# Nanobody mutations at the surface of a DUF7352 protein

The target was a DUF7352 domain-containing protein from a Candidatus Pacearchaeota archaeon, possibly a single domain of it: MTTIWKFPVNISDTLTIMMPKGARILTVDTQREQPCLWAVIDEDAPLVLREFVVRGTGHDLADIDDLAYVGTFQTQQGHLIWHLFERRIITLHDVDSGGSDDGDVKVGLTA

The starting binder was a nanobody (VHH) of 125 residues: QVQLQESGGGLVQAGGSLRLSCAASGRTEFLNYMGWFRQAPGKEREFVATINLLDGSTYYTDSVKGRFTISRDNAKNTVYLQMNSLKPDDTAVYYCAASPALLDDVSRPRDYKYWGQGTQVTVSS

Backbone model:
């Protein structure tokens, strides 16, 4: 079944969140001083790890090309402003076709 | 992947006590709630108690407040339900349940991803 779940977001340079596979992130916001991420999920999907970073306004973003923006949230009653990004996965091109596509795509490799 | 195993069920006289245990194994570090539901014959599965693994807050259905206590041993990834002053109406299969989500309504079975196989508690009058 498809529904919306909420996950805690810890303010850290990097964090991982275990989410149902294929989860579609809706937003990040703060609920009573707890930063949370809401996502559309499939209750039957297996859980996978997804990698995020949190950056404050004015913090270094040298790695921005590896990040996809999720949202901005506030803590300490608006005195601290944070930005949540998800780390992009580099997808290897399909070598069976012999093609060489240079677009940014998610990595689809399984272990 | 998380697996839950209950233990501690049995037969007890009214007014007696039992302690249920639920051992979690696998990727337990990502769980946010662990708790207990129960199902009596011919009834829907109902919420009993749960604990927020982040802050330790506990939640109980009204009919068990003051009689049941939920607790956690973080070192063993085990959750306990101490059941005191048991009544015949407490007779049910008790299920351990766990969720990787933060819950606003802790009482909905659908929001718990992982379930144990259940343990029978029978309270005789």
């Amino acid at each position: 079944m498809t529904t919306i779940w909420k996950f805690p977001v810890n303010i850290s340079d990097t964090l991982t969140i275990m989410m149902p596979k294929g989860a579609r992130i809706l937003t990040v916001d703060t609920q009573r001083e707890q930063p949370c991420l809401w996502a559309v999920i499939d209750e039957d999907a297996p859980l996978v790890l997804r990698e995020f970073v949190v950056r404050g306004t004015g913090h270094d973003l040298a790695d921005i090309d590896d990040l996809a923006y999720v949202g901005t949230f506030q803590t300490q009653q608006g005195h601290l402003i944070w930005h949540l990004f998800e780390r992009r996965i580099i997808t290897l091109h399909d070598v069976d076709s012999g093609g060489s596509d240079d677009g940014d795509v998610k990595v689809g490799l399984t272990a | 992947q998380v697996q839950l195993q209950e233990s501690g069920g049995g037969l007890v006289q009214a007014g007696g006590s039992l302690r249920l245990s639920c051992a979690a194994s696998g990727r337990t570090e990502f769980l946010n709630y662990m708790g207990w539901f129960r199902q009596a014959p011919g009834k829907e599965r109902e919420f009993v108690a749960t604990i927020n693994l982040l802050d330790g807050s506990t939640y109980y259905t009204d009919s068990v407040k003051g009689r049941f206590t939920i607790s956690r041993d973080n070192a063993k990834n085990t959750v306990y339900l101490q059941m005191n002053s048991l009544k015949p109406d407490d007779t049910a299969v008790y299920y351990c349940a766990a969720s990787p989500a933060l819950l606003d309504d802790v009482s909905r079975p659908r929001d718990y991803k992982y379930w144990g196989q259940g343990t029978q508690v029978t309270v005789s009058s």

The site comprised the target's strand residues Trp5, Lys6, Phe7, Pro8, Thr16, Ile17, Met18, Gln34, Cys36, Leu47 and Leu49, and its loop residues Met1, Glu43 and Asp44. All structures and outcomes here were computed from a structural model, and remain plausible predictions untested by experiment.

Each trial mutated the best nanobody so far, called the template, and was compared with it. Residues are numbered sequentially along each chain, without an antibody numbering scheme.

## The CDR1 and CDR3 loops

Trial 1 combined Phe30→Tyr in CDR1 with Asp104→Ser and Arg110→Met in CDR3. The starting nanobody could not be placed reliably on the target, so the old residues had no assignable partners. The variant scored below the template, and its placement was also uncertain.

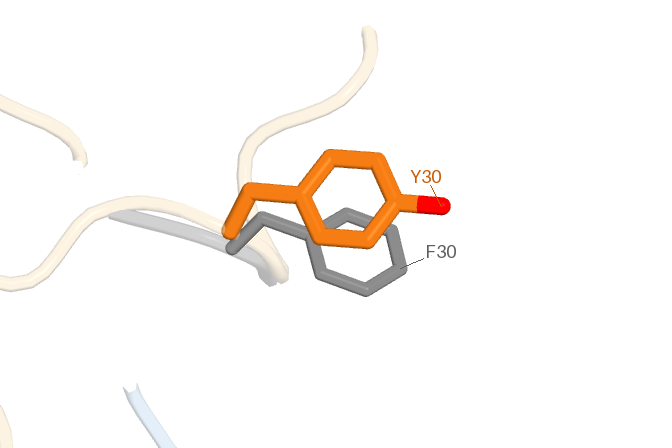
Phe30→Tyr, with the old binder laid onto the new pose, the old side chain gray and the new one orange; target residues, blue in these close-ups, are too distant to appear here. Each close-up shows one of several predicted models, with close polar atoms joined by dashes; only those that persist from model to model count as bonds in the text.

Trial 2 lengthened a CDR1 amide of unknown contacts through Asn32→Gln. This mutation was predicted to be damaging. No dependable complex emerged to explain why.

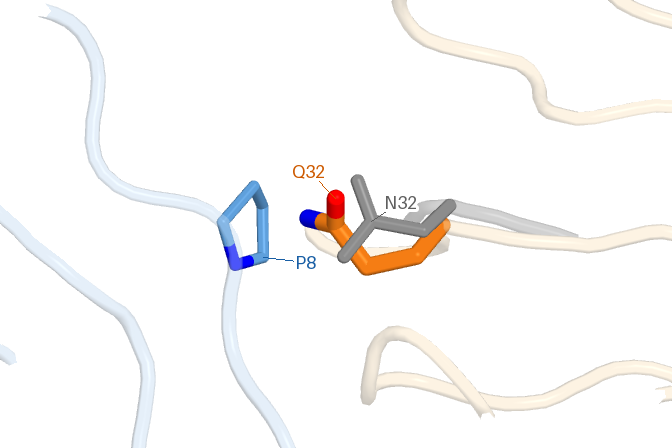
Asn32→Gln, shown with target Pro8.

In trial 3, Pro100→Thr, Leu102→Ala and Asp104→Pro altered a stretch of CDR3 whose partners were likewise undefined. The variant was predicted to bind more weakly. Moving the proline and trimming the leucine left the binding mode unresolved.

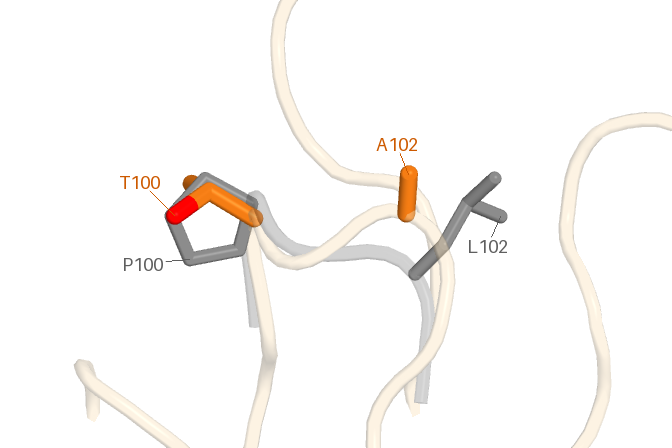
Leu102→Ala and Pro100→Thr, with the old binder laid onto the new pose and no target residue near enough to draw.

Trial 4 replaced polar residues of unknown contacts with branched hydrophobic ones, Asn32→Val in CDR1 and Arg110→Ile in CDR3. It scored below the template, which was still the starting sequence, and gave no trustworthy interface to interpret.

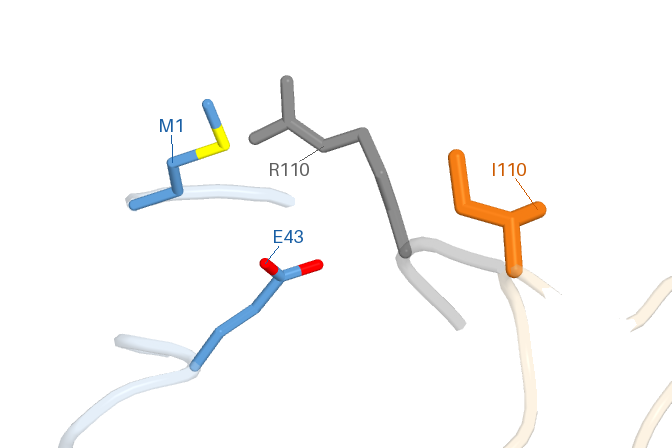
Arg110→Ile, shown with target Met1 and Glu43.

## The target's Trp5–Pro8 strand and Leu47

Trial 5 made the single mutation Lys113→Pro late in CDR3, where the lysine had no established contacts. The variant scored far above the template and replaced it. The nanobody now adopted a well-defined position, with Pro113 against target Trp5 and Leu47. A compact nonpolar ring probably suited this hydrophobic patch better than a long, charged side chain, and proline's restricted backbone may also have steadied the loop.

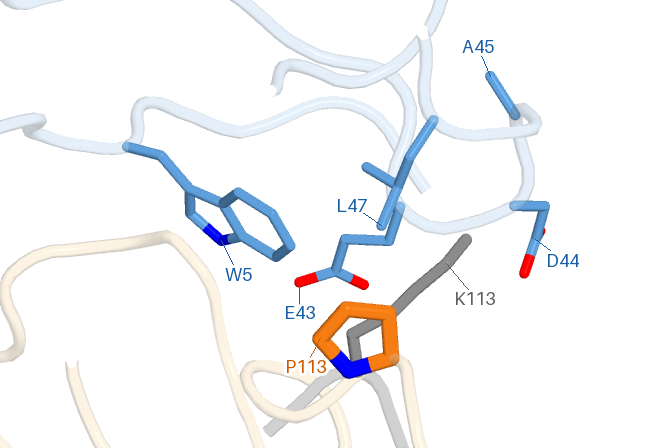
Lys113→Pro among target Trp5, Glu43, Asp44, Ala45 and Leu47.

Trial 6 introduced Pro100→Leu at a CDR3 residue that rested on target Leu47. Much weaker binding was predicted. Leu100 touched target Trp5 as well as Leu47, but binder Pro113 lost its contact with Leu47, and the salt bridges from binder Arg108 to target Glu43 and from binder Arg110 to target Asp44 disappeared. The longer side chain may have crowded the patch and displaced the rest of the loop.

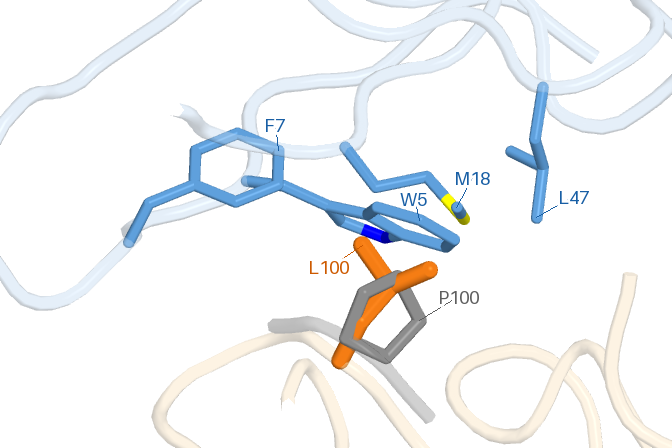
Pro100→Leu with target Trp5, Phe7, Met18 and Leu47.

Trial 7 combined Ala101→Ile, Leu102→Asp and Arg110→Phe in CDR3. Ala101 had lain on target Trp5, while Leu102 had contacted target Lys6, Phe7 and Pro8 and formed a backbone-to-backbone hydrogen bond with Lys6. Arg110 had made salt bridges to target Glu43 and Asp44. The set was predicted to be severely damaging, and the nanobody no longer had a reliable placement. Putting a carboxylate on a largely nonpolar surface and removing the acidic residues' partner were both plausible causes.

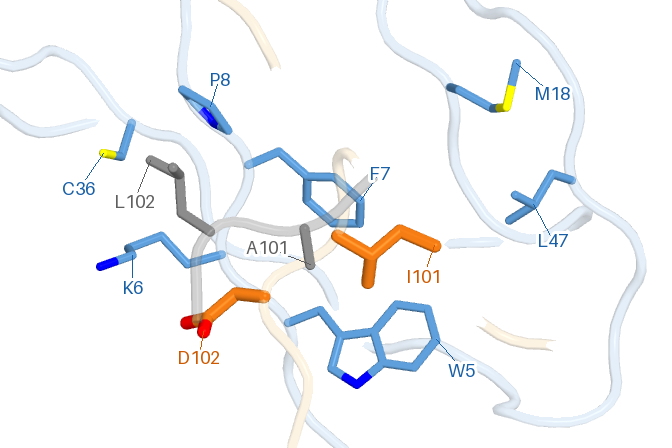
Leu102→Asp and Ala101→Ile with target Trp5 to Pro8, Met18, Cys36 and Leu47.

Trial 8 paired Leu54→Tyr in CDR2 with Leu102→His. Both leucines had touched target Pro8, with Leu102 also covering target Lys6 and Phe7. The pair scored far below the template, and the binding geometry became uncertain. Bulkier, more polar rings may have fitted poorly around Pro8, although neither mutation was tested alone.

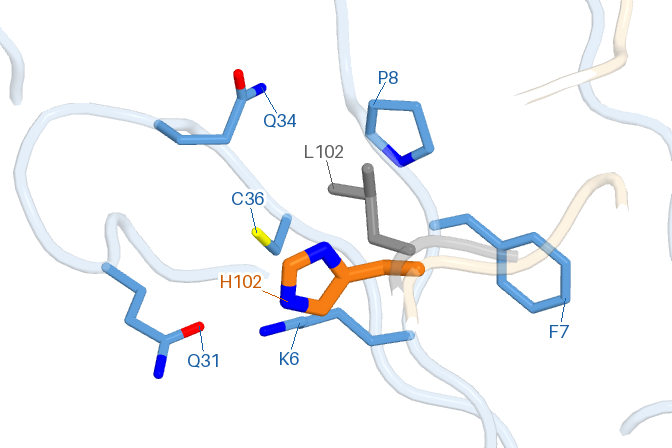
Leu102→His, with the variant laid onto the earlier pose, near target Lys6, Phe7, Pro8, Gln31, Gln34 and Cys36.

## The target's Met18 patch and neighbouring strands

Trial 9 altered CDR1 through Arg27→Lys, Phe30→Tyr and Asn32→Lys. On the target, Arg27 had contacted Met18; Phe30 had covered Thr16, Met18 and Leu49; and Asn32 had met Pro8. The variant was predicted to bind much more weakly. Each new residue kept the same partners, yet binder Leu102 lost target Phe7 and binder Arg110 lost its salt bridge to target Asp44. The local contacts did not explain the result, though the losses suggested an indirect disturbance of CDR3.

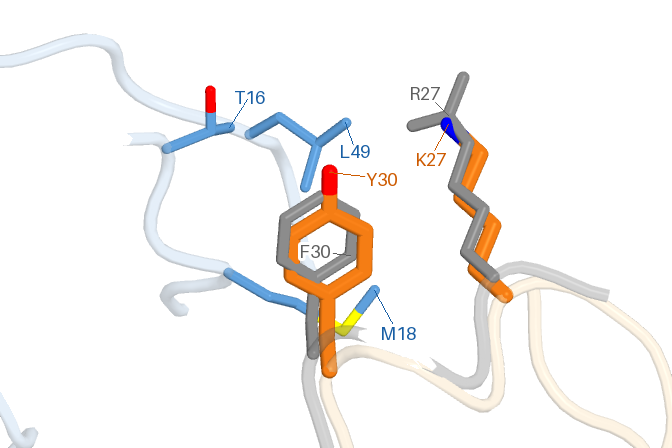
Phe30→Tyr and Arg27→Lys beside target Thr16, Met18 and Leu49.

Trial 10 combined Phe30→Tyr with Asp111→Gly in CDR3. Phe30 had occupied the Met18 patch, and Asp111 had hydrogen-bonded to target Trp5 while lying near the like charge of target Glu43. Tighter binding was predicted, and both mutations entered the template. Tyr30 retained target Thr16, Met18 and Leu49, whereas Gly111 only grazed Trp5 and Glu43. Relief of charge repulsion may have outweighed the lost hydrogen bond, but the contributions of the two mutations could not be separated.

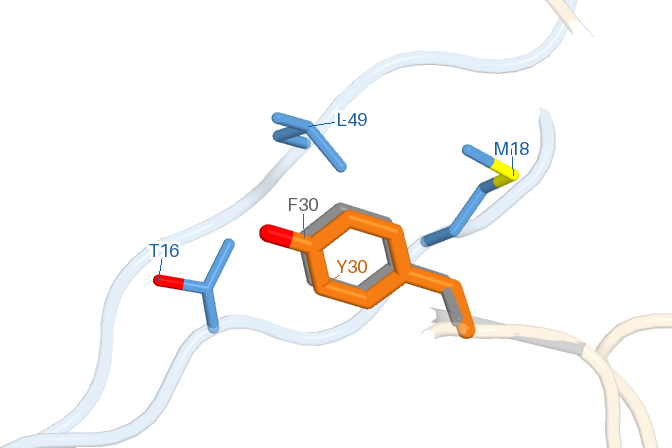
Phe30→Tyr with target Thr16, Met18 and Leu49.

Trial 11 tested Leu102→Met alone, at the residue lying along target Lys6, Phe7 and Pro8. It scored below the template. Methionine preserved those contacts and the backbone hydrogen bond, and also reached target Cys36. Leucine's shorter, branched shape probably matched the strand better, and a flexible methionine generally costs more to hold in place.

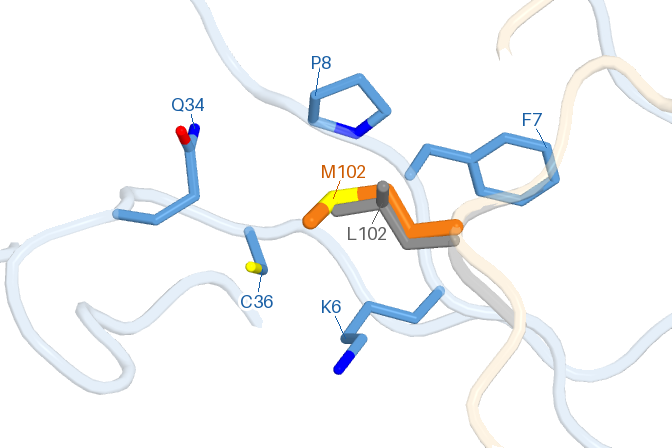
Leu102→Met with target Lys6, Phe7, Pro8, Gln34 and Cys36.

Trial 12 brought together Tyr30→Gln, Ala101→Tyr and Pro113→Leu. Tyr30 had covered the Met18 patch, Ala101 had touched target Trp5, and Pro113 had lain against target Trp5 and Leu47. The combination was predicted to be highly damaging. No reliable complex remained, so crowding around Trp5 and the loss of an aromatic ring from CDR1 were only possible explanations.

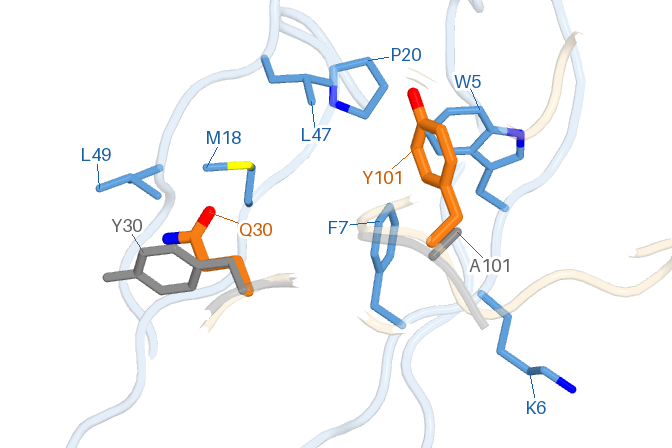
Ala101→Tyr and Tyr30→Gln, with the variant laid onto the earlier pose, among target residues including Trp5, Phe7, Met18, Leu47 and Leu49.

Trial 13 isolated Tyr30→Gln, removing the ring that sat on target Thr16, Met18 and Leu49. This variant was predicted to bind more weakly. Gln30 formed hydrogen bonds to Thr16 and the backbone of Met18, and still leaned on Met18 and Leu49. The new polar bonds apparently did not make up for a broad aromatic face on this mostly hydrophobic patch.

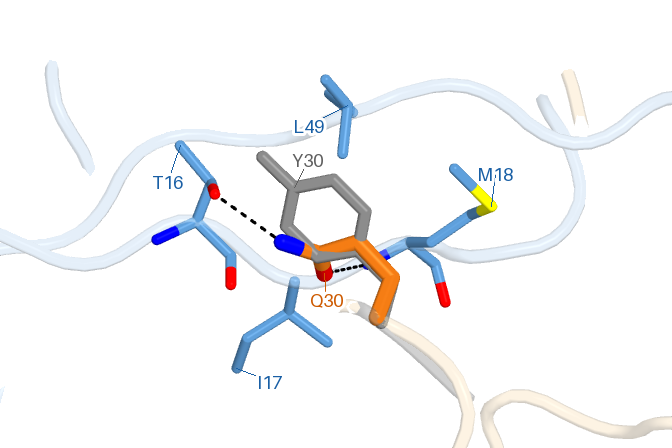
Tyr30→Gln beside target Thr16, Ile17, Met18 and Leu49.

## The target's acidic loop and adjoining surfaces

Trial 14 changed the end of CDR3 with Arg108→Tyr, Pro113→Leu and Tyr114→Leu. Arg108 had formed a salt bridge with target Glu43, Pro113 had contacted target Trp5 and Leu47, and Tyr114 had touched target Met18 and Leu47. The variant scored below the template.

Tyr108 found no lasting partner and Leu114 kept only Leu47, while Leu113 added target Pro20 and Glu43 to the proline's contacts. Elsewhere, binder Val2, Pro100 and Leu102 gained target Met18, Trp5 and Gln34, respectively. However, binder Arg27 left Met18, and binder Arg110 lost its salt bridge to target Asp44. The added packing may have been too little to offset poorer charge pairing.

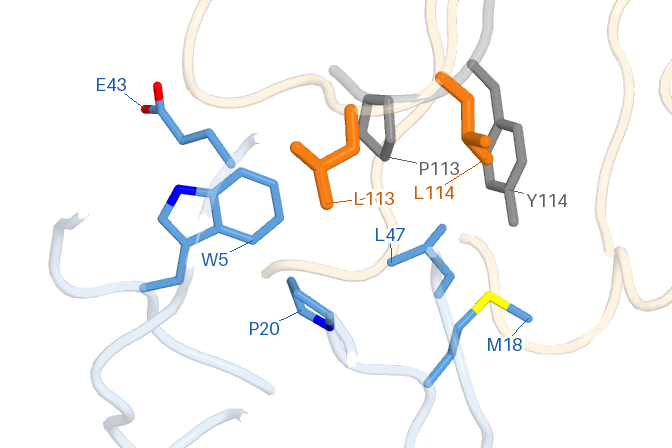
Pro113→Leu and Tyr114→Leu with target Trp5, Met18, Pro20, Glu43 and Leu47.

Trial 15 comprised Asn32→Ala, Leu102→Phe and Arg110→Gly. The old residues had engaged, respectively, the target's Pro8, its Lys6–Pro8 segment, and its Glu43 and Asp44. Predicted binding was far weaker. Ala32 made no persistent contact, and Gly110 merely brushed target Trp5 and Glu43. Phe102 kept the leucine's contacts and extended to target Gln34 and Cys36, while binder Ala101 gained target Phe7. Loss of the arginine's salt bridges was a likely contributor, though it was not tested separately.

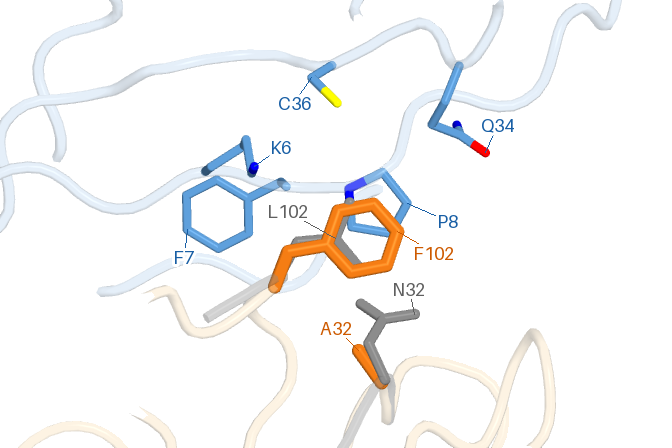
Leu102→Phe and Asn32→Ala with target Lys6, Phe7, Pro8, Gln34 and Cys36.

Trial 16 added positive charge through Leu102→Arg and Gly111→Arg. Leu102 had lain along target Lys6 to Pro8, and Gly111 had scarcely reached target Trp5 and Glu43. The variant scored far below the template and could not be positioned with confidence. Arg102 may have been repelled by Lys6, or Arg111 may have lacked room.

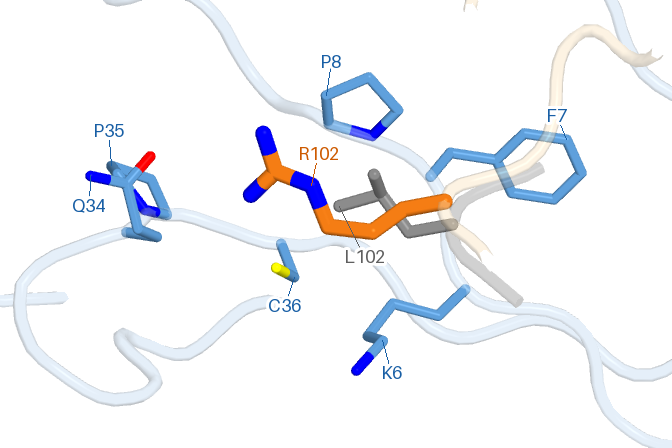
Leu102→Arg near target Lys6 to Pro8 and Gln34 to Cys36.

Trial 17 applied Tyr30→Asp, Arg108→His and Pro113→Asn to residues that had contacted, in turn, the target's Met18 patch, its Glu43, and its Trp5 and Leu47. These mutations were predicted to be strongly damaging, and left no well-defined complex. Polar groups facing hydrophobic surfaces, together with a shorter and mostly neutral partner for Glu43, could have weakened several regions at once.

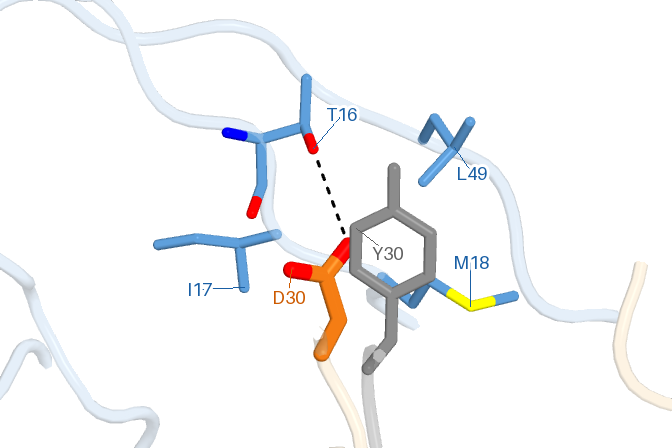
Tyr30→Asp with target Thr16, Ile17, Met18 and Leu49.

## The start of CDR3 against the target's strands

Trial 18 combined Met34→Val in CDR1, Thr58→Leu in CDR2 and Pro100→Val in CDR3. Met34 and Thr58 had made no sustained contact with the target, whereas Pro100 in this template touched target Met18 and Leu47. The set was predicted to be advantageous, and all three mutations were carried forward.

Val100 kept the proline's partners, and Val34 and Leu58 still had no stable ones. Binder Tyr30 gained a hydrogen bond to target Thr16, while binder Tyr114 lost contact with Met18. Valine may have fitted where the longer leucine of trial 6 did not, but the gain could also have come from positions 34 or 58 adjusting the loops indirectly.

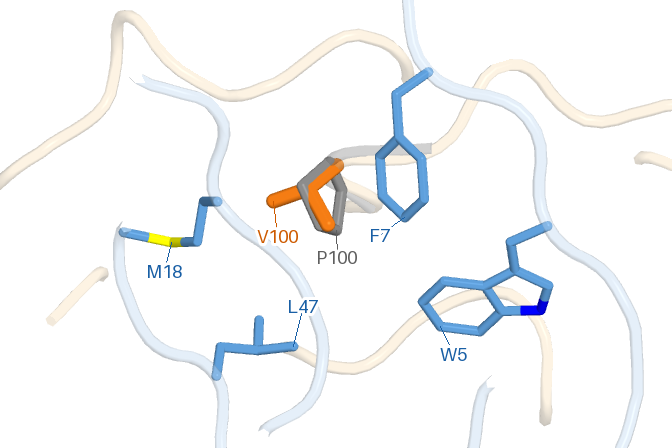
Pro100→Val with target Trp5, Phe7, Met18 and Leu47.

Trial 19 made the single mutation Leu102→Tyr at the contact with target Lys6, Phe7 and Pro8. The variant was predicted to bind more weakly and was not retained. Tyr102 kept those partners and the backbone hydrogen bond, and added target Gln34 and Cys36. As with methionine, extra reach brought no benefit, suggesting that fit mattered more than size here.

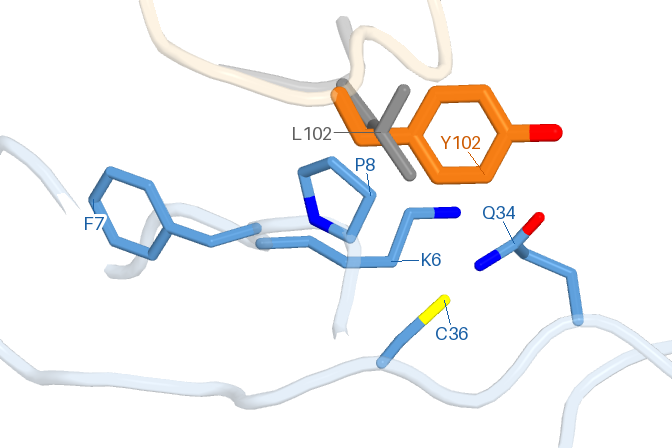
Leu102→Tyr with target Lys6, Phe7, Pro8, Gln34 and Cys36.

## The whole interface

The best design came from trial 18 and carried Phe30→Tyr, Met34→Val, Thr58→Leu, Pro100→Val, Asp111→Gly and Lys113→Pro. It scored far above the starting nanobody, and its interface was modelled with confidence.

Its sequence was: QVQLQESGGGLVQAGGSLRLSCAASGRTEYLNYVGWFRQAPGKEREFVATINLLDGSLYYTDSVKGRFTISRDNAKNTVYLQMNSLKPDDTAVYYCAASVALLDDVSRPRGYPYWGQGTQVTVSS

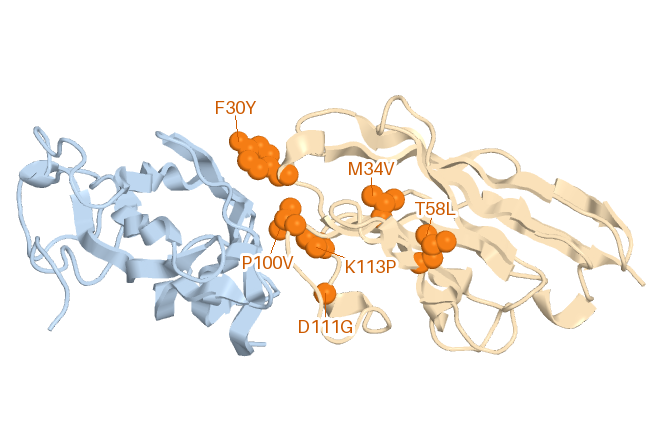
The whole final complex, with the target pale blue, the binder pale orange and the side chains that differ from the start as orange spheres.

The predictions favored compact nonpolar CDR3 residues over the target's Trp5, Met18 and Leu47. Binder Pro113 had the clearest support, as a single mutation with a large effect, and it was accompanied by Val100, Ala101 and the aromatic Tyr114. Along target Lys6 to Pro8, leucine was preferred at binder position 102, with binder Asn32 and Leu54 flanking Pro8. Binder position 30 favored an aromatic ring over target Thr16, Met18 and Leu49, with binder Arg27 also touching Met18.

Charge pairing completed the modelled interface: binder Asp104 faced target Lys6, binder Arg108 faced target Glu43, and binder Arg110 engaged Glu43 and Asp44. Keeping these arginines and using glycine instead of an acid at binder position 111 appeared favorable, although that evidence came only from combined mutations.

The predictions argued against lysine at binder position 113, leucine at 100, glutamine at 30, and longer or aromatic side chains at 102. Charged residues at 102 also fared poorly, in combinations. Added contacts were not enough in themselves, and the favored designs covered the hydrophobic patches while keeping the salt bridges to the target's acidic loop.